# Side-chain swaps in a minibinder against a Penicillium peptidase M20 protein

The target was a peptidase M20 dimerisation domain-containing protein from Penicillium.

Target sequence: MGYTHYFEVKNPKTSEWQTAWSQLVQDVPKIVEAAGIDISGPSLDEDIVTPLLADTKKGIGLNGVGSDGAHETLLIEPKNWEDLNFCKTERKEYDEVVTCVLLRAFMLAPENFSVSSDGYWDEWNEGKDLYQRLWPQDEIRCPLPDEGEEDEVDMVEE

Starting binder sequence: RRRRRQRRRIKKLLIRLIARLKRINKLAKRALDIAKDAKKDKKKDKKKKEIKFIIKQIQKALKDFEEDRREFIEFLYEFYSSQ

The two are predicted to dock like this:
Amino acid sequence: MGYTHYFEVKNPKTSEWQTAWSQLVQDVPKIVEAAGIDISGPSLDEDIVTPLLADTKKGIGLNGVGSDGAHETLLIEPKNWEDLNFCKTERKEYDEVVTCVLLRAFMLAPENFSVSSDGYWDEWNEGKDLYQRLWPQDEIRCPLPDEGEEDEVDMVEE
Amino acid sequence: RRRRRQRRRIKKLLIRLIARLKRINKLAKRALDIAKDAKKDKKKDKKKKEIKFIIKQIQKALKDFEEDRREFIEFLYEFYSSQ
């Protein structure tokens, strides 16, 4: 069974999101360095390593390395923000980098960056630990909707 | 309850399948545009490299689509066989 995280940007033209975007781009290299695992930039072939992509105009792009470490490139582009975005990691090691990046985006702009996941919040512990090493002063909030909140009756009906 | 979550997962997976097809279509259109612009001899090799790269992107997107298609079929079988 697959393992995918989903994300979406709301109101991308606001200064809140544009400030968060600029900061997120700066933070991605810090997350990758702190993770201590093999990370490539965008990759179409698990055997090919490319430079990490973290640029305000070109976007954010990263993947794991090799057949055991890579799956879908995490790609966050500075265009078509309103499209549904997702990254299928298949629970490979780079998943903690992906979840940390998504958590960072949410923490920087919680009103603009929506996250959901095939996983539960307790399956994000590695990404949370990575986040906390870098930003120990932040109080991490759960980005995932609603386990919660009122009722699980979340509701897009068919 | 649990059934509603399975429905949400099925819907997300269907939406993901559609999104992958849209990406493939965008990539194909881009390759076509580059091919139409191939008037100039001097840039012919560069444009061939760009098109080859886009074809690799399409191949990856098709592989991702097929993987998601299998996942979707498995979910449907499990969902309806547990009725």
């Amino acid at each position: 069974m697959g393992y995918t995280h989903y994300f979406e940007v709301k109101n991308p033209k606001t200064s809140e999101w544009q400030t968060a975007w600029s900061q997120l781009v700066q933070d991605v290299p810090k997350i990758v360095e702190a993770a201590g695992i093999d990370i490539s930039g965008p990759s179409l072939d698990e055997d090919i390593v490319t430079p990490l992509l973290a640029d305000t105009k070109k976007g954010i792009g990263l993947n794991g390395v090799g057949s055991d470490g890579a799956h879908e490139t995490l790609l966050i582009e500075p265009k078509n923000w309103e499209d549904l975005n997702f990254c299928k990691t298949e629970r490979k090691e780079y998943d903690e980098v992906v979840t940390c990046v998504l958590l960072r985006a949410f923490m920087l702009a919680p009103e603009n960056f929506s996250v959901s996941s095939d996983g539960y919040w307790d399956e994000w512990n590695e990404g949370k630990d990575l986040y906390q090493r870098l930003w120990p002063q932040d109080e991490i909030r759960c980005p995932l909707p609603d386990e919660g909140e009122e009722d699980e009756v979340d509701m897009v009906e068919e | 309850r649990r059934r509603r979550r399975q429905r949400r997962r099925i819907k997300k997976l269907l939406i993901r399948l559609i999104a992958r097809l849209k990406r493939i279509n965008k990539l194909a259109k881009r390759a076509l545009d580059i091919a139409k612009d191939a008037k100039k001899d001097k840039k012919k090799d560069k444009k061939k490299k760009e098109i080859k790269f886009i074809i690799k992107q399409i191949q990856k997107a098709l592989k991702d689509f097929e993987e998601d298609r299998r996942e979707f079929i498995e979910f449907l079988y499990e969902f309806y066989s547990s009725q």

Every structure and binding outcome here was predicted by computer, and none was measured in an assay.

## Arg16Lys/Glu67Tyr

Our first mutant, Arg16Lys/Glu67Tyr, underperformed the starting design in silico. Binder Arg16, on the first helix, had hydrogen-bonded to the target's Thr4 and Tyr6, and lysine kept only the Thr4 bond. On the second helix, tyrosine gave up Glu67's salt bridge to target Lys88 and its hydrogen bond to His71. The binder also shifted, and either swap could have been responsible.

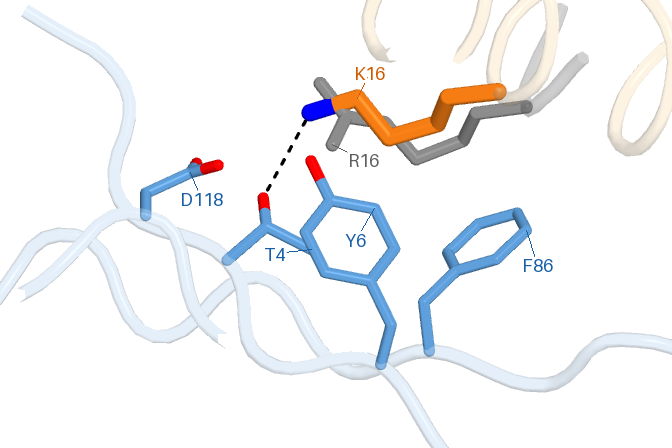
Arg16Lys, with the old side chain in gray, the new in orange, and target Thr4, Tyr6, Phe86 and Asp118 in blue. The close-ups each come from a single predicted structure, whose polar contacts are dashed; only those that persist from model to model count as bonds in the text.

## Arg20Val/Glu71Ser

With Arg20Val/Glu71Ser, predicted affinity decreased sharply. Binder Arg20 had paired with the target's Glu72 and leaned on Phe86, while binder Glu71 had reached target Met1, Gly2 and Lys88. Neither replacement could form a salt bridge, but the model found no reliable placement, so the new contacts were unknown.

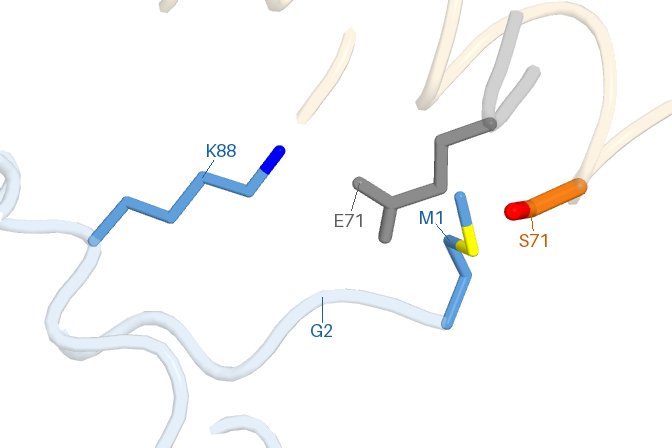
Glu71Ser, with target Met1, Gly2 and Lys88.

## Arg8Gln/Arg20Leu

Arg8Gln/Arg20Leu fell far below the starting design in silico. Binder Arg8 had held no lasting contact, and glutamine only grazed target Asp146. Leucine at 20 lost the salt bridge to target Glu72 and hardly reached Phe86, and the binder moved. Position 20 looked the likelier culprit.

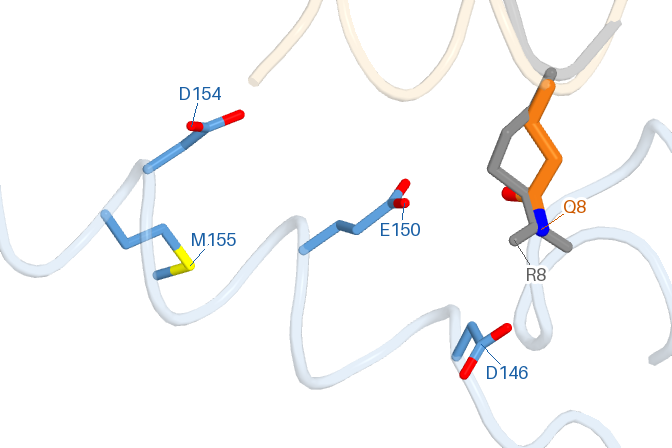
Arg8Gln, with target Asp146, Glu150, Asp154 and Met155.

## Arg5Gln/Arg20Gly

Predicted affinity decreased steeply for Arg5Gln/Arg20Gly. Glutamine dropped binder Arg5's hydrogen bond to target Tyr120, glycine left nothing to pair with target Glu72, and the binder repositioned. The common thread in these large losses was Arg20, whose long side chain offered both charge and packing, though it was never swapped alone.

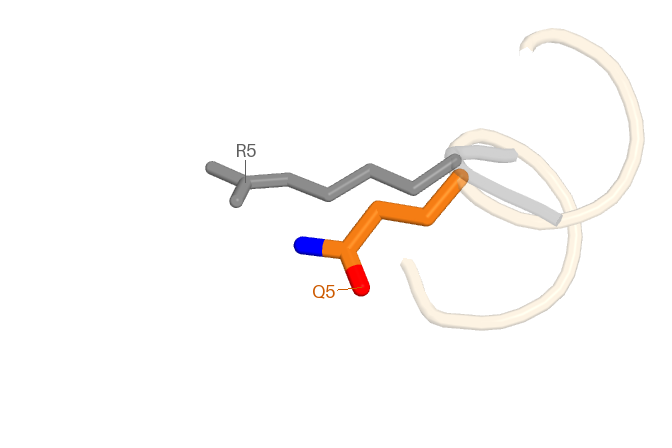
Arg5Gln, with the old binder laid onto the new pose and no target residue near enough to draw.

## Arg8His/Arg16Leu/Arg23Gln

Arg8His/Arg16Leu/Arg23Gln outperformed the starting design in silico and became the current lead. Look at binder position 16: arginine had lain across the target's strand residues Thr4, Tyr6 and Phe86, close to the like charge of Lys88. Leucine gave up the hydrogen bonds but covered the same surface uncharged, plausibly a better match for those aromatic rings. Binder Gln23 gained a contact with target Phe86, while position 8 stayed unengaged. The credit could not be divided among the swaps.

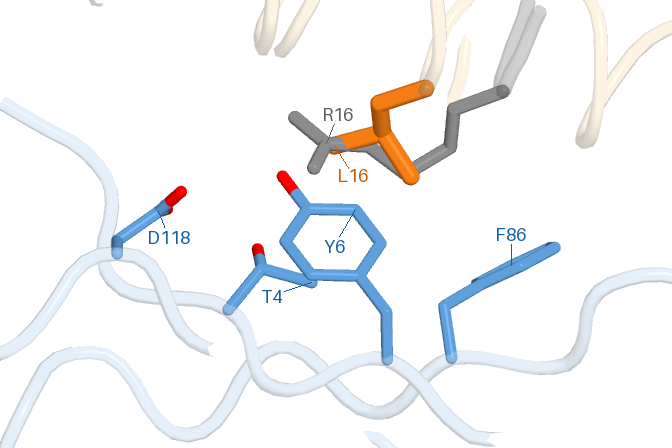
Arg16Leu, with target Thr4, Tyr6, Phe86 and Asp118.

## Ala19Val

Ala19Val decreased predicted affinity relative to the current lead. Valine touched target Phe86 as alanine had, but binder Leu16, about a helical turn away, lost its hold on target Thr4 and Tyr6. The branched side chain probably took up too much room for the helix to sit close.

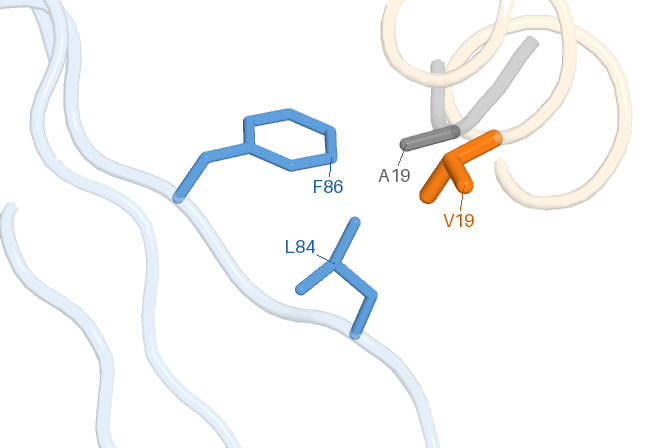
Ala19Val, with target Leu84 and Phe86.

## Lys12Asn

For Lys12Asn, predicted affinity increased, and this mutant became the current lead. In the previous lead, binder Lys12 had hydrogen-bonded to the backbone of target Ser117. Asparagine instead nestled against target Tyr6, made a backbone hydrogen bond with it, and bonded to Asp118. With only one swap, the gain belonged to this position, perhaps through the closer fit to Tyr6.

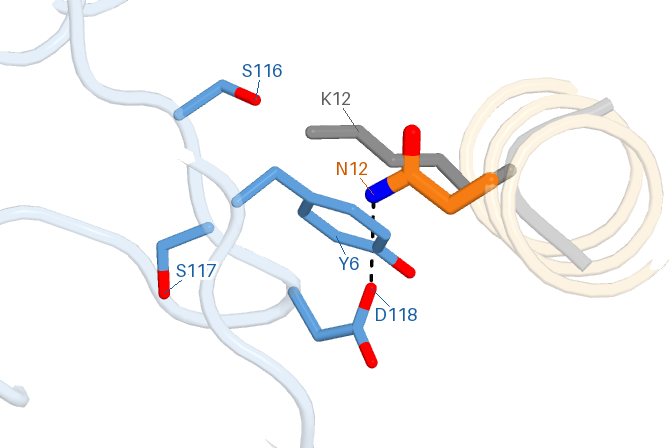
Lys12Asn, with target Tyr6, Ser116, Ser117 and Asp118.

## Arg4His/Arg5Asp/Leu16Arg

Arg4His/Arg5Asp/Leu16Arg underperformed the current lead in silico. Binder His4 merely brushed the target, and Asp5 traded packing against target Tyr120 for a hydrogen bond. The restored Arg16 bonded to target Tyr6 and paired with Asp118, but again sat near Lys88. Meanwhile, binder Asn12 lost its backbone bond to Tyr6, and Arg9 its bond to target Gly2. The result was consistent with a preference for leucine at 16, without isolating it.

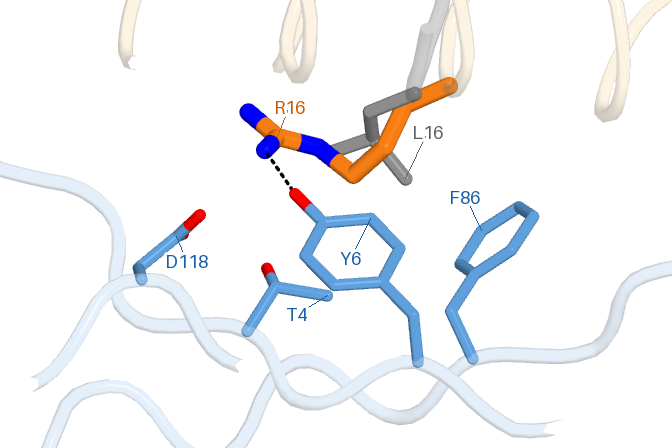
Leu16Arg, with target Thr4, Tyr6, Phe86 and Asp118.

## Arg9Leu/Arg30Glu

Arg9Leu/Arg30Glu increased predicted affinity and took over as the current lead. Binder position 9 exchanged a hydrogen bond to the target's Gly2 backbone for packing against Asp118. Farther along the first helix, the idle Arg30 became a glutamate that paired with target Lys79, and binder Lys26 gained hydrogen bonds to the Lys79 backbone and Asn80. Reversing the charge may have drawn this target loop closer, though Leu9 could equally have helped.

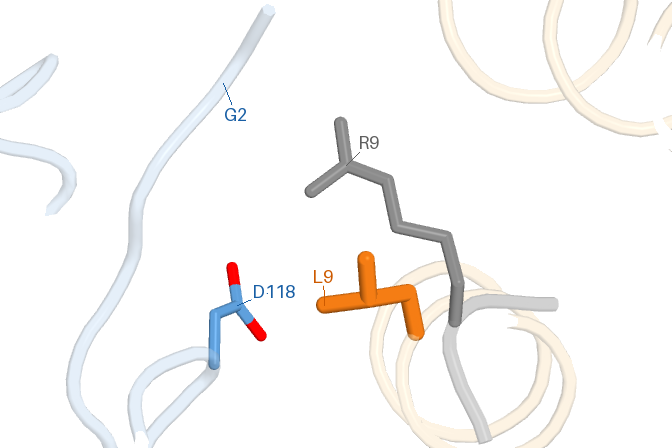
Arg9Leu, with target Gly2 and Asp118.

## Lys11Met/Ala19Ser/Glu30Lys

In silico, Lys11Met/Ala19Ser/Glu30Lys underperformed the current lead. Binder position 11 made no lasting contact either way. Serine at 19 still met target Phe86, although binder Gln23 no longer did. Lysine at 30 forfeited the salt bridge to target Lys79, and binder Lys26's bonds to that loop disappeared too. This fitted a preference for an acid at 30, but a polar serine against the ring may also have hurt.

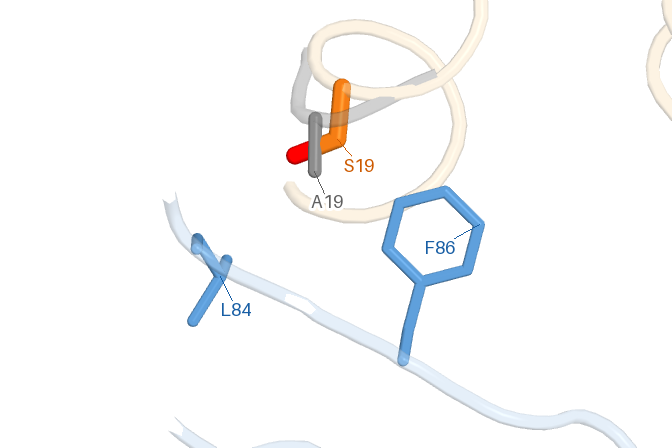
Ala19Ser, with target Leu84 and Phe86.

## Arg5Tyr/Arg20Leu/Glu67Arg

A large decrease in predicted affinity followed Arg5Tyr/Arg20Leu/Glu67Arg. In the current lead, binder Arg5, Arg20 and Glu67 formed salt bridges with target Glu123, Glu72 and Lys88, respectively. The swaps removed or reversed each of those binder charges. The modelled placement was too uncertain to read, but losing Arg20 again accompanied a steep fall.

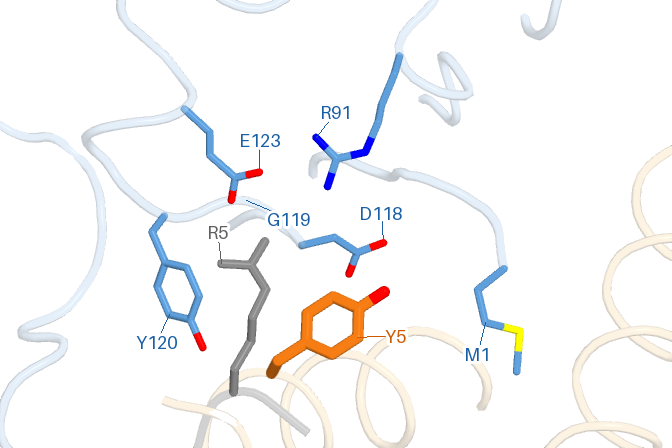
Arg5Tyr, with target Met1, Arg91, Asp118, Tyr120 and Glu123.

## Lys56Leu

Lys56Leu left predicted affinity essentially unchanged, so the current lead stayed. On the binder's second helix, lysine and leucine alike only skimmed target Leu44, apparently too distant for a hydrophobic side chain to pay off.

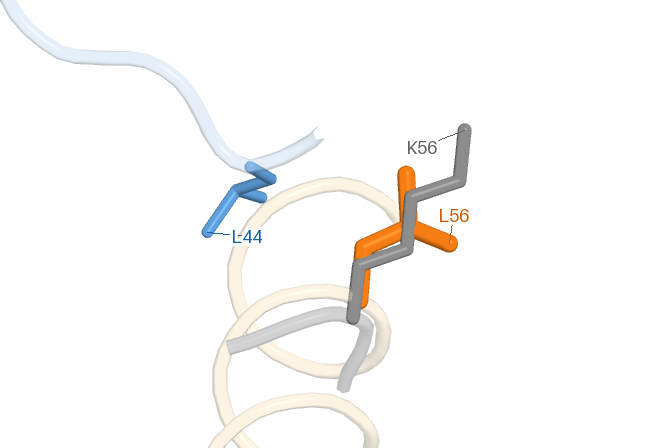
Lys56Leu, with target Leu44.

## Asn12Met/Lys26Leu/Phe75Leu

Asn12Met/Lys26Leu/Phe75Leu roughly matched the current lead in silico and was not kept. Binder Met12 lost the hydrogen bonds to target Ser117 and Asp118, yet retained the packing and backbone bond with Tyr6, suggesting that these mattered more. Leu26 shed its polar links to target Lys79, Asn80 and Asp83, and Leu75 let go of target Met1. The contacts did not explain why so much loss cost so little.

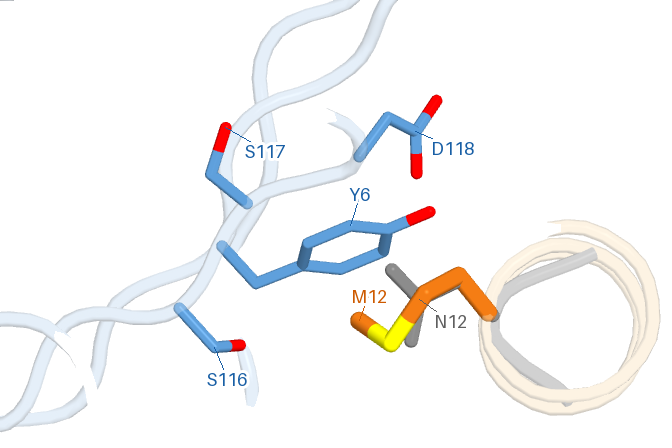
Asn12Met, with target Tyr6, Ser116, Ser117 and Asp118.

## Lys22Asn/Ile34Ala

Predicted affinity held about steady with Lys22Asn/Ile34Ala, and the current lead remained. Neither of these positions on the binder's first helix engaged the target consistently, before or after.

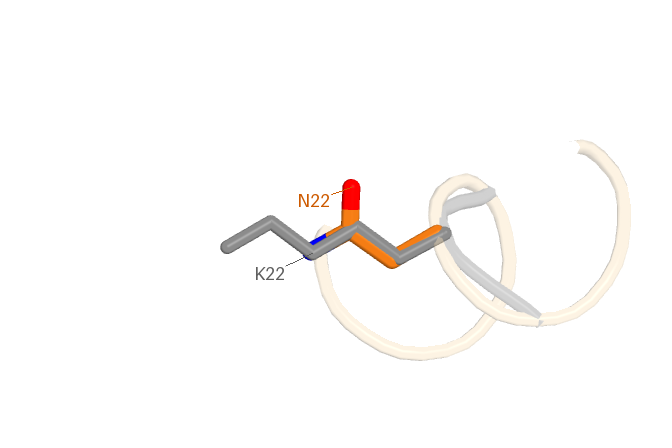
Lys22Asn, with no target residue close enough to draw.

## Lys48Leu

Lys48Leu performed on a par with the current lead in silico and was set aside. This site on the binder's second helix had no lasting target contact, whether charged or hydrophobic.

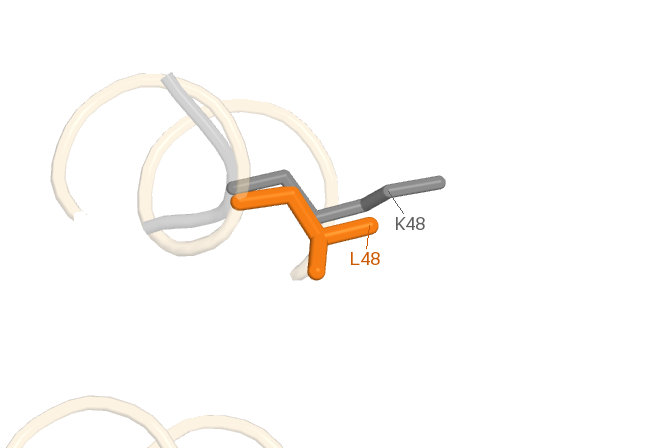
Lys48Leu, with no target residue nearby to show.

## His8Gln

His8Gln made little difference to predicted affinity and was not carried forward. In the current lead, binder His8 had come to rest against target Tyr120 and bond to the Ser117 backbone. Glutamine did neither, and binder Asn12 also lost its Ser117 bond. Binder Arg5 gained a bond to the target's Asp118 backbone, which may have compensated.

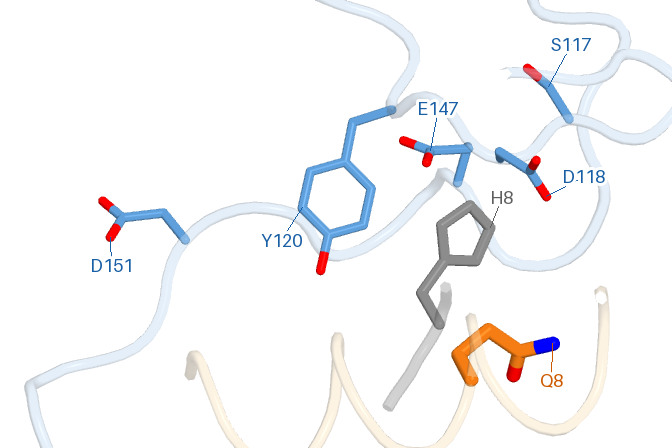
His8Gln, with target Ser117, Asp118, Tyr120, Glu147 and Asp151.

## Arg8His/Arg9Leu/Lys12Asn/Arg16Leu/Arg23Gln/Arg30Glu

The best design overall carried these six swaps, all on the first helix. It far outperformed the starting design in silico, with a confidently modelled interface.

Final binder sequence: RRRRRQRHLIKNLLILLIARLKQINKLAKEALDIAKDAKKDKKKDKKKKEIKFIIKQIQKALKDFEEDRREFIEFLYEFYSSQ

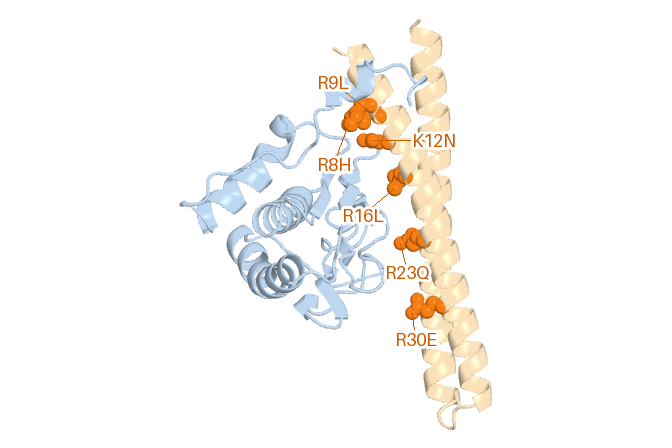
The whole final complex, with the target in pale blue, the binder in pale orange and the changed side chains as orange spheres.

So what did this target want? The predictions favored a close fit of the binder's first helix over target Thr4, Tyr6 and Phe86. That meant hydrophobic leucine at binder position 16, small alanine at 19, and a residue at 12 that settled against Tyr6, as asparagine and methionine both did. Leu9 against target Asp118 and Gln23 against Phe86 extended the contact, though neither was tested alone.

Around that patch, the predictions favored complementary charges: binder Arg20 facing target Glu72 above all, and probably an acid at 30 facing Lys79. On the second helix, binder Glu67, Asp68 and Glu71 surrounded target Lys88, while Phe53, Gln57 and Lys60 lay against target Leu44, although their individual worth remained unproven. Binder positions 8, 22, 26, 34, 48, 56 and 75 tolerated the swaps described with little predicted cost.

The changes to avoid, by these predictions, were replacing Arg20, adding bulk at 19 and, less certainly, putting a positive charge at 16 or 30 or removing the acids that faced target Lys88.